Student: Which surface does the binder cover? The target is an SH3b domain-containing protein from Rhodospirillales, possibly just one domain of it, and the binder is a nanobody.

Target sequence: MKYLNYRSLLTIFLIFSLTTLKAMAQTGLPLPRFVSLKSEKVNLRHGPGKRYPIKWILVYKHMPVEIIAEYKDWRKVREWQGSIGWIKKTLLSGQRWVIIRKGSQTLRRSRRTDSRIIAKIGKKVIGKLKKCTISWCRIQFPRYTGWMRHNQLWGVYPSEKYK

Starting nanobody: EVQLVESGGGLVQPGGSLRLSCVGSGRLSDYAFMGWYRQAPGQEPEFLARIFSTGRIYYADSVKGRFTISRDLAKSTVYLQMDYLKPEDTAVYYCNADYIFSPEEAWGQGTQVTVSS

In silico complex, binder last:
Amino acid sequence: MKYLNYRSLLTIFLIFSLTTLKAMAQTGLPLPRFVSLKSEKVNLRHGPGKRYPIKWILVYKHMPVEIIAEYKDWRKVREWQGSIGWIKKTLLSGQRWVIIRKGSQTLRRSRRTDSRIIAKIGKKVIGKLKKCTISWCRIQFPRYTGWMRHNQLWGVYPSEKYK
Amino acid sequence: EVQLVESGGGLVQPGGSLRLSCVGSGRLSDYAFMGWYRQAPGQEPEFLARIFSTGRIYYADSVKGRFTISRDLAKSTVYLQMDYLKPEDTAVYYCNADYIFSPEEAWGQGTQVTVSS
Repeated sequence: MKYLNYRSLLTIFLIFSLTTLKAMAQTGLPLPRFVSLKSEKVNLRHGPGKRYPIKWILVYKHMPVEIIAEYKDWRKVREWQGSIGWIKKTLLSGQRWVIIRKGSQTLRRSRRTDSRIIAKIGKKVIGKLKKCTISWCRIQFPRYTGWMRHNQLWGVYPSEKYK
Repeated sequence: EVQLVESGGGLVQPGGSLRLSCVGSGRLSDYAFMGWYRQAPGQEPEFLARIFSTGRIYYADSVKGRFTISRDLAKSTVYLQMDYLKPEDTAVYYCNADYIFSPEEAWGQGTQVTVSS
């Protein structure tokens, strides 16, 4: 009779559901995600702990980094030149910033490719991310605020919306 | 240290398809990401695709719509399905990964893909 197998099917389904729930990050926050350096000097370490050697000392306050893994109070990050290492979570801010990877990127007055160019922004310049629509981001640089496409920036995902 | 072994490269005609495979020696759930790069002679390495432990996927604009990354967790394998291949896709293709417990990214030895009539 069909009812004799119903409870067995439910048990199998619940077991599969529980195993898939373990794929989430421990904090429940998205992986990967962009964050920024909170401090003027931040140690990037070989492992998740103060006992691990320092790989680099990052000296760009607000530099964006991409969190790719989490372990206790430590975050495994990628930086814009491709280095990977661990940073203590207290040295990271959820505030969003971007960096220019390639020199001479146009910053525009409005969200159009034919809009007036208000500045050209050089390599390694860091700006505050104010907003992204699906196609354009508004960035505040030291002397100029304007619009750029996502592919001009490091620190945002393709088509990422941000408010 | 983790090992990555690529396979599935070869000679294919323009418009054809290939599927590359990359087998990792660690459990796939312990990789922060796995992905694919390529390098043609005299060129800088080019990012193609990456899949993160959460299943989130990113593609380079140059291959979006033609290349598809996927994985089989039971086999510790990541795939790159390449469709509508062009001569410009000729390169050595490398599997790349970050194993969470390793201090450095891992790289495979590479597999040659040649698109020629």

Tutor: Mostly a set of strands, carrying target I68, A69, I84 and W86 alongside the positively charged K55, K76 and R78. The binder's CDR1 and CDR3 lie there, while CDR2 reaches target loops at L31, P32, Y157 and P158. Numbering is sequential along each chain and follows no antibody scheme. Every structure and change in binding here is computed, not measured.

Student: The first candidate puts M34->V and I100->Y into the binder. Does that weaken or strengthen the association?

Tutor: It is predicted to weaken it greatly. M34 in CDR1 has no lasting target contact. I100 in CDR3 rests against target A69 and W86, and its backbone hydrogen-bonds to target K76. The candidate has no reliable pose, so its contacts are unknown. Tyrosine may suit that nonpolar spot poorly, but either substitution could be responsible.

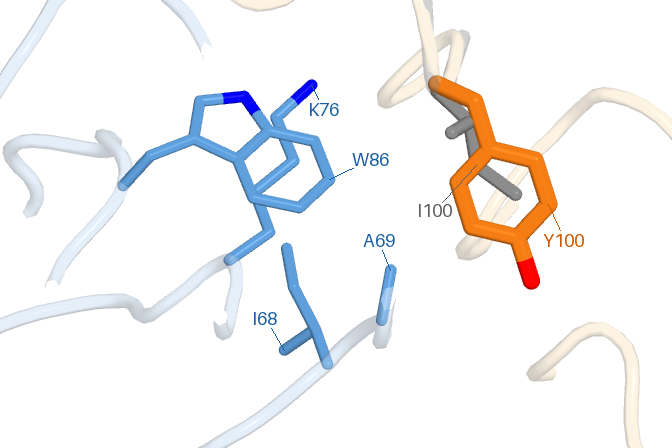
I100->Y on the earlier pose near target I68, A69, K76 and W86, with the old side chain gray, the new one orange and target residues blue. Throughout, dashed lines are the polar contacts of just the one model drawn; some don't hold up in repeat predictions, and the text doesn't count them.

Student: Does I100->Y with P103->F improve binding?

Tutor: No, predicted binding is much worse, again without a dependable pose. P103 in CDR3 only grazes target H46, K55 and I84. Phenylalanine adds bulk and removes proline's restraint on the backbone, which might disturb the loop.

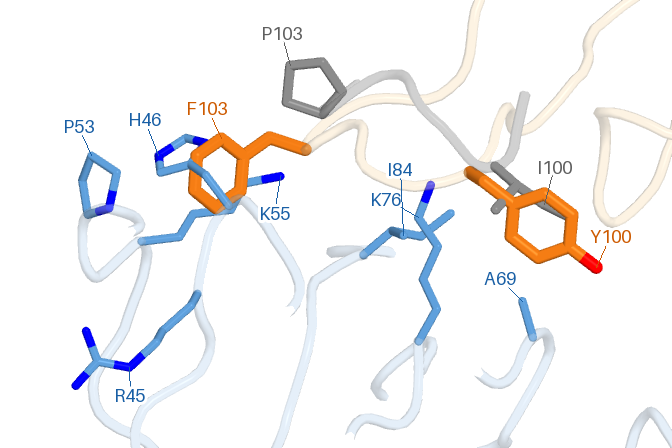
I100->Y and P103->F on the earlier pose near target H46, K55, A69, K76 and I84.

Student: Is A32->F with I100->Y a gain or a loss?

Tutor: Seemingly a large loss, as the prediction finds no convincing pose. Binder A32 in CDR1 sits against target I68, where a ring may not fit. Tyrosine at 100 is common to all three losses, which makes it a suspect, though it never appears alone.

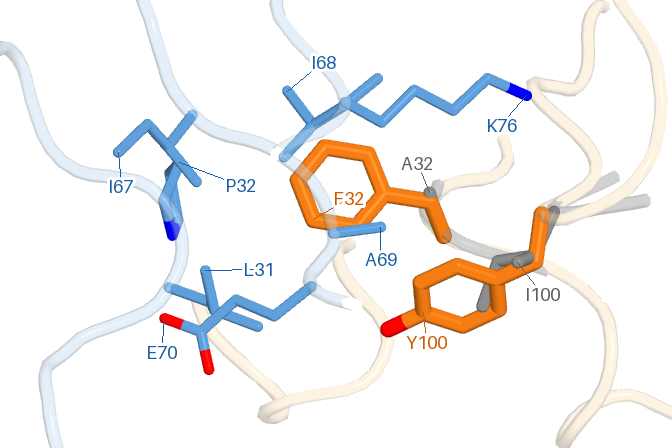
A32->F and I100->Y on the earlier pose near target I68, A69 and K76.

Student: Do T54->S and D98->Y weaken or strengthen the association?

Tutor: They weaken it sharply in the prediction, leaving the pose uncertain. T54 in CDR2 touches target L31 and hydrogen-bonds to its backbone; serine keeps the hydroxyl but lacks the methyl. D98 in CDR3 lies against target I68 and I84 and forms a salt bridge with K76. Tyrosine cannot supply that charge, plausibly the greater cost.

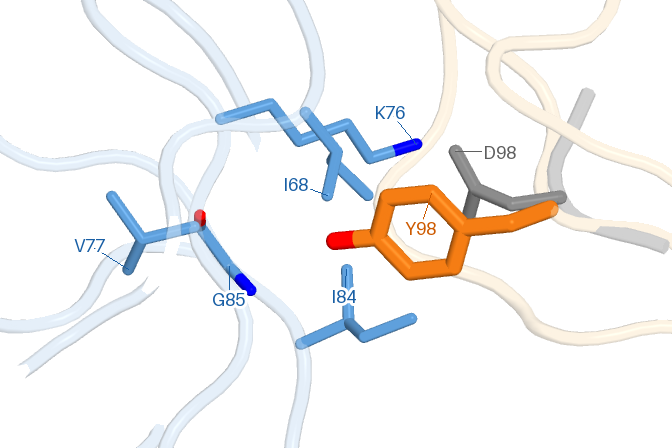
D98->Y on the earlier pose near target I68, K76 and I84.

Student: Does R27->M with I100->V improve binding?

Tutor: Yes, by prediction, and this becomes the best design so far. Neither residue at CDR1 position 27 has a persistent contact. The smaller V100 keeps isoleucine's contacts with target A69, W86 and K76. The pose shifts, and binder F33 loses touch with target R78. Shedding a positive charge could help against a basic target, but the contacts don't explain the gain.

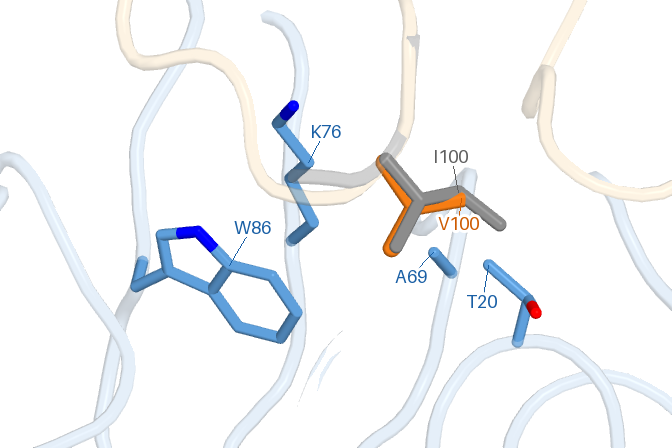
I100->V near target A69, K76 and W86, with the old binder laid onto the new pose.

Student: Building on that, are F52->I and S53->D a gain or a loss?

Tutor: A heavy predicted loss, with no trustworthy pose. In CDR2, F52 spans target P32 and I68, while S53 makes no regular contact. Isoleucine may be too short to replace the ring, or the new charge may be unwelcome.

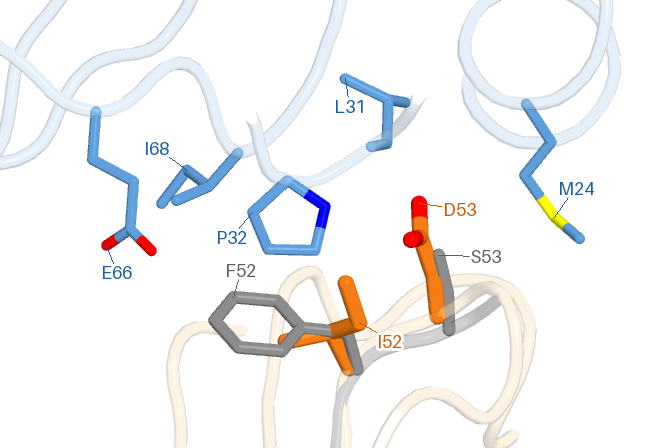
F52->I and S53->D on the earlier pose near target L31, P32, E66 and I68.

Student: What do D98->F and Y99->V do to the association?

Tutor: They are expected to weaken it severely, and no firm pose emerges. Phenylalanine, like tyrosine earlier, cannot form D98's salt bridge with target K76. Binder Y99 bonds to K76 through its backbone, which valine could do in principle, so the missing charge is the likelier cause.

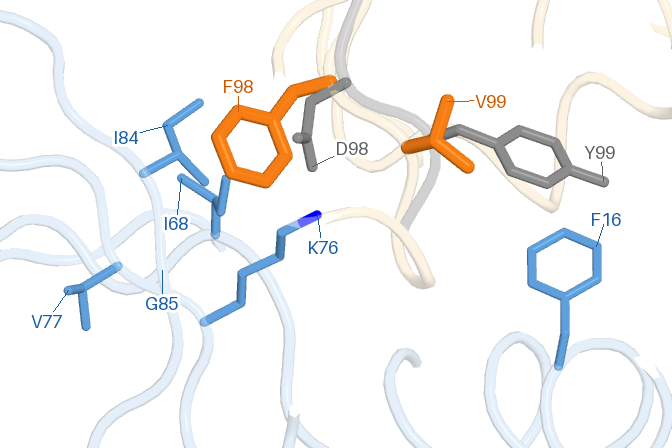
D98->F and Y99->V on the earlier pose near target I68, K76 and I84.

Student: Does R56->S with Y99->W help binding?

Tutor: No, computed binding is far worse and the pose is unresolved. R56 in CDR2 leans on target P32, which serine may not reach. Tryptophan might unsettle CDR3 where the backbone at 99 meets target K76. Both explanations are tentative.

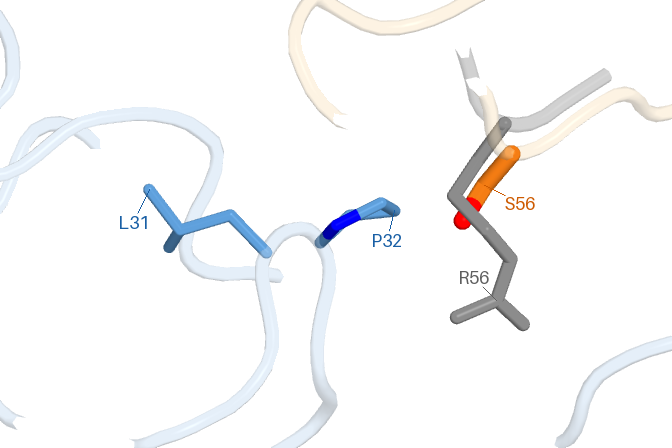
R56->S near target L31 and P32.

Student: How would you judge A32->V with V100->L, gain or loss?

Tutor: A predicted gain, making it the best design so far. Binder V32 keeps alanine's contact with target I68 and adds A69. L100 gives up A69 but retains W86 and the backbone bond to K76. As the pose shifts, binder D98 leaves target I84, and binder P103 loses a backbone hydrogen bond to target K55. The two aliphatic side chains may share this nonpolar patch better, though neither earns the credit alone.

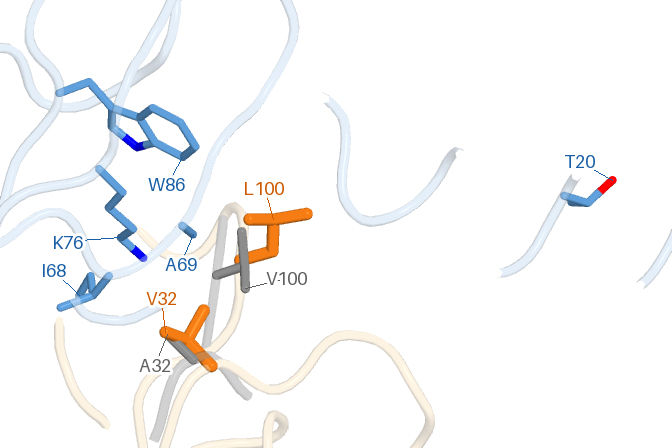
A32->V and V100->L near target I68, A69, K76 and W86.

Student: From there, do L100->D and E104->L weaken or strengthen the association?

Tutor: They weaken it greatly in the model, which settles on no pose. Aspartate puts a charge where leucine meets target W86, and leucine at CDR3 position 104 cannot keep glutamate's salt bridge with target K55. Each spot probably gets chemistry it dislikes.

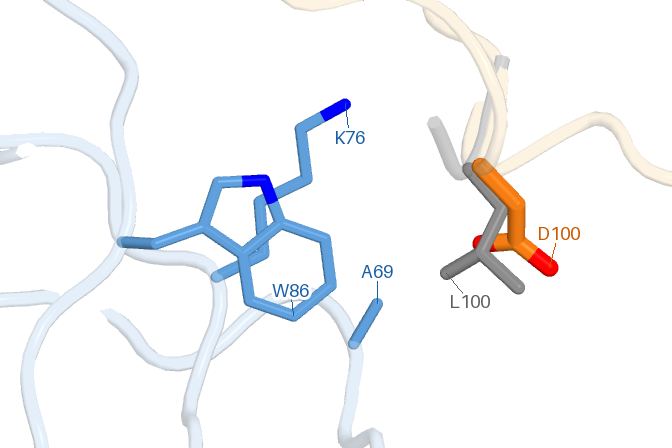
L100->D on the earlier pose near target A69, K76 and W86.

Student: Does S102->A with E105->P improve binding?

Tutor: Yes, it is predicted to, and both are carried into the best design so far. A102 keeps serine's hydrogen bond to target K76, since that uses the binder's backbone. P105 rests on target I84 as glutamate does. The pose shifts, but those contacts stay the same and don't account for the gain. Proline might stiffen CDR3 and suit a nonpolar neighbor better.

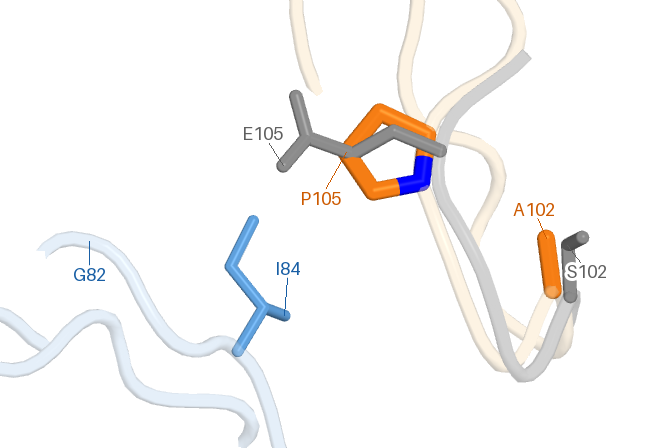
S102->A and E105->P near target G82 and I84.

Student: Is F52->W with Y58->N a gain or a loss?

Tutor: Seemingly a loss in predicted binding, though milder than the earlier ones. The pose shifts, and W52 keeps target P32 and I68 while adding E66. However, Y58 in CDR2 covers target P32 and Y157, whereas asparagine only brushes Y157. Losing that ring may outweigh anything tryptophan adds.

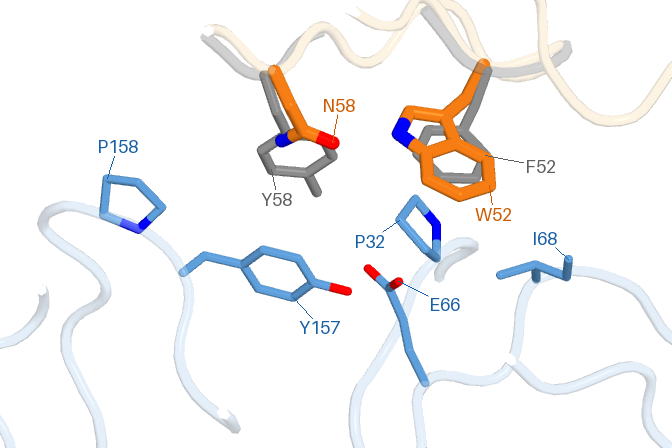
F52->W and Y58->N near target P32, E66, I68 and Y157.

Student: Do F33->Y and L100->Y weaken or strengthen the association?

Tutor: The prediction has it much weaker. Y33 in CDR1 touches target I68 and I84, just as phenylalanine does. Y100 keeps the backbone bond to target K76, meets A69 and Y71, and hydrogen-bonds to the backbone of E70, but it leaves W86. So tyrosine can be accommodated, yet its new contacts may not make up for W86. The extra hydroxyl at 33, beside two isoleucines, could also cost something.

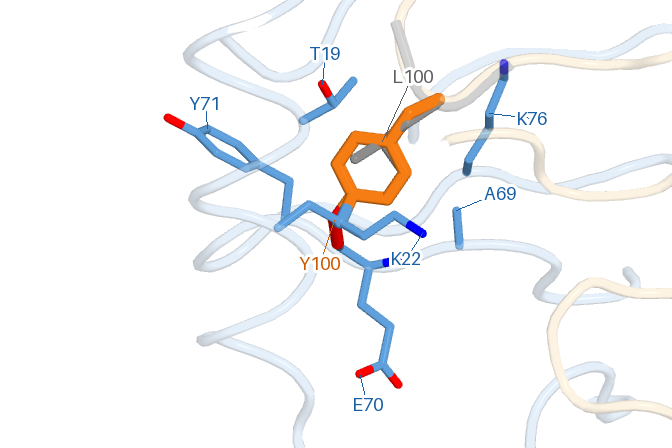
L100->Y near target A69, E70, Y71 and K76, with the old binder laid onto the new pose.

Student: Does Y58->R with F101->S improve binding?

Tutor: No, modelled binding becomes far worse. R58 keeps target Y157 but loses P32. F101 in CDR3 lies against target P48 and Y71, while serine holds onto neither. Binder L100 also loses its backbone bond to target K76, suggesting that the ring at 101 helps seat the loop.

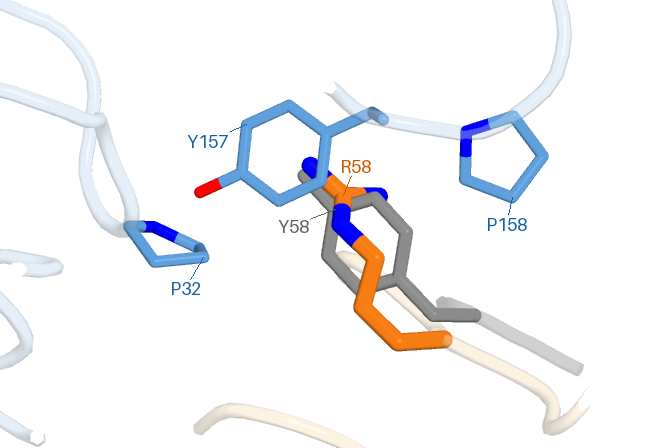
Y58->R near target P32, Y157 and P158.

Student: And V32->W with F33->L, gain or loss?

Tutor: A large loss in the prediction, with no credible pose. Binder V32 fits against target I68 and A69, and F33 against I68 and I84. Tryptophan may crowd position 32, as phenylalanine may have, while leucine offers less surface than the ring at 33.

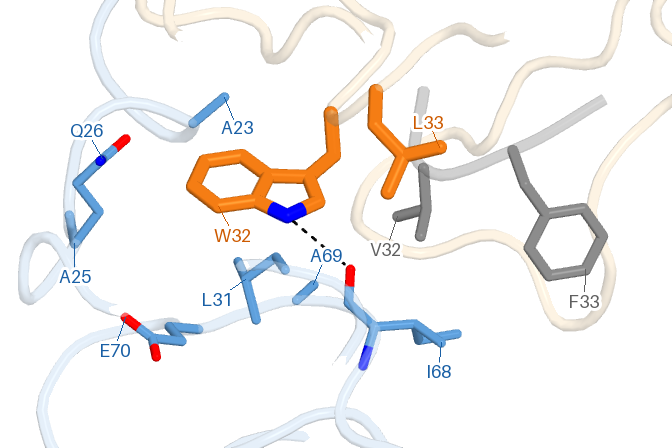
V32->W and F33->L near target L31, I68 and A69.

Student: Do Y58->R and L100->E weaken or strengthen the association?

Tutor: They are computed to weaken it greatly. Here R58 holds neither target P32 nor Y157. E100 keeps leucine's contact with target W86 and the backbone bond to K76, but brings a charge to a nonpolar spot. Either could hurt, and every candidate replacing Y58 has lost ground.

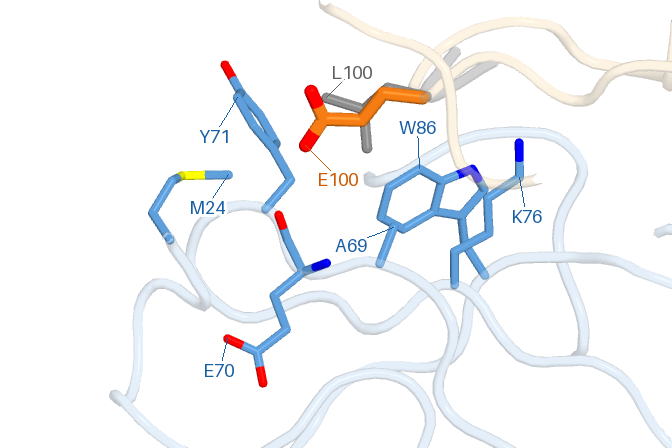
L100->E near target A69, K76 and W86.

Student: Does F33->W with R56->I improve binding?

Tutor: No, it is predicted to be much worse. W33 only skims target I68 and I84, which phenylalanine contacts fully, so the larger ring apparently fits less well. I56 still touches target P32, as arginine does, though it may contribute to the loss.

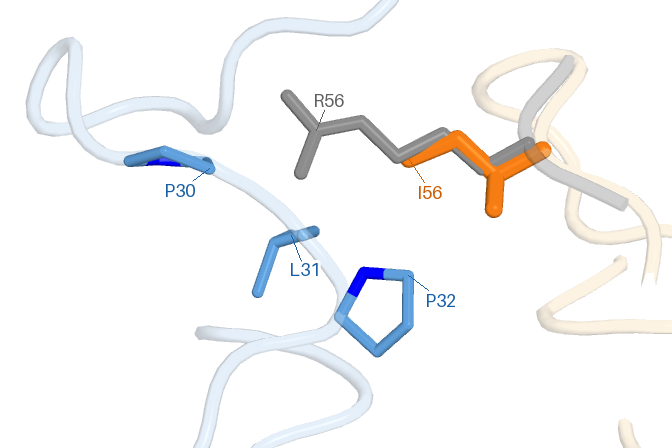
R56->I near target P30, L31 and P32.

Student: Which design is best overall?

Tutor: The one carrying R27->M, A32->V, I100->L (by way of valine), S102->A and E105->P. Its predicted binding is far better than the start's, and its modelled interface is confident.

Final nanobody: EVQLVESGGGLVQPGGSLRLSCVGSGMLSDYVFMGWYRQAPGQEPEFLARIFSTGRIYYADSVKGRFTISRDLAKSTVYLQMDYLKPEDTAVYYCNADYLFAPEPAWGQGTQVTVSS

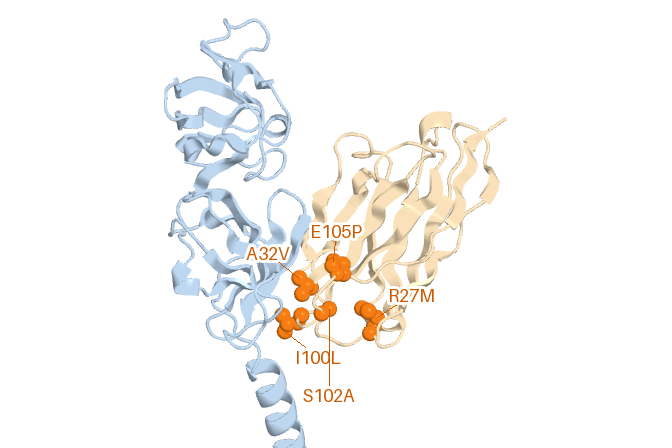
The whole final complex, with the target pale blue, the binder pale orange and side chains that differ from the start as orange spheres.

Student: So what does this target want from a binder?

Tutor: Since substitutions come in pairs, single-position preferences are inferences. The predictions favor modest aliphatic side chains on the strands: valine at binder 32 against target I68 and A69, leucine at 100 against W86, and proline at 105 against I84. They favor keeping binder F33 on target I68 and I84, F52 on P32 and I68, Y58 on P32 and Y157, and F101 on P48 and Y71, with T54 and R56 beside the target's L31 and P32.

For polar contacts, they favor acids at binder 98 and 104, facing target K76 and K55, and a CDR3 shape that presents the backbone of 99, 100 and 102 to K76. They disfavor large rings at binder 32, tyrosine or an acid at 100, removing either salt bridge, and exchanging the established aromatic side chains, even for other rings.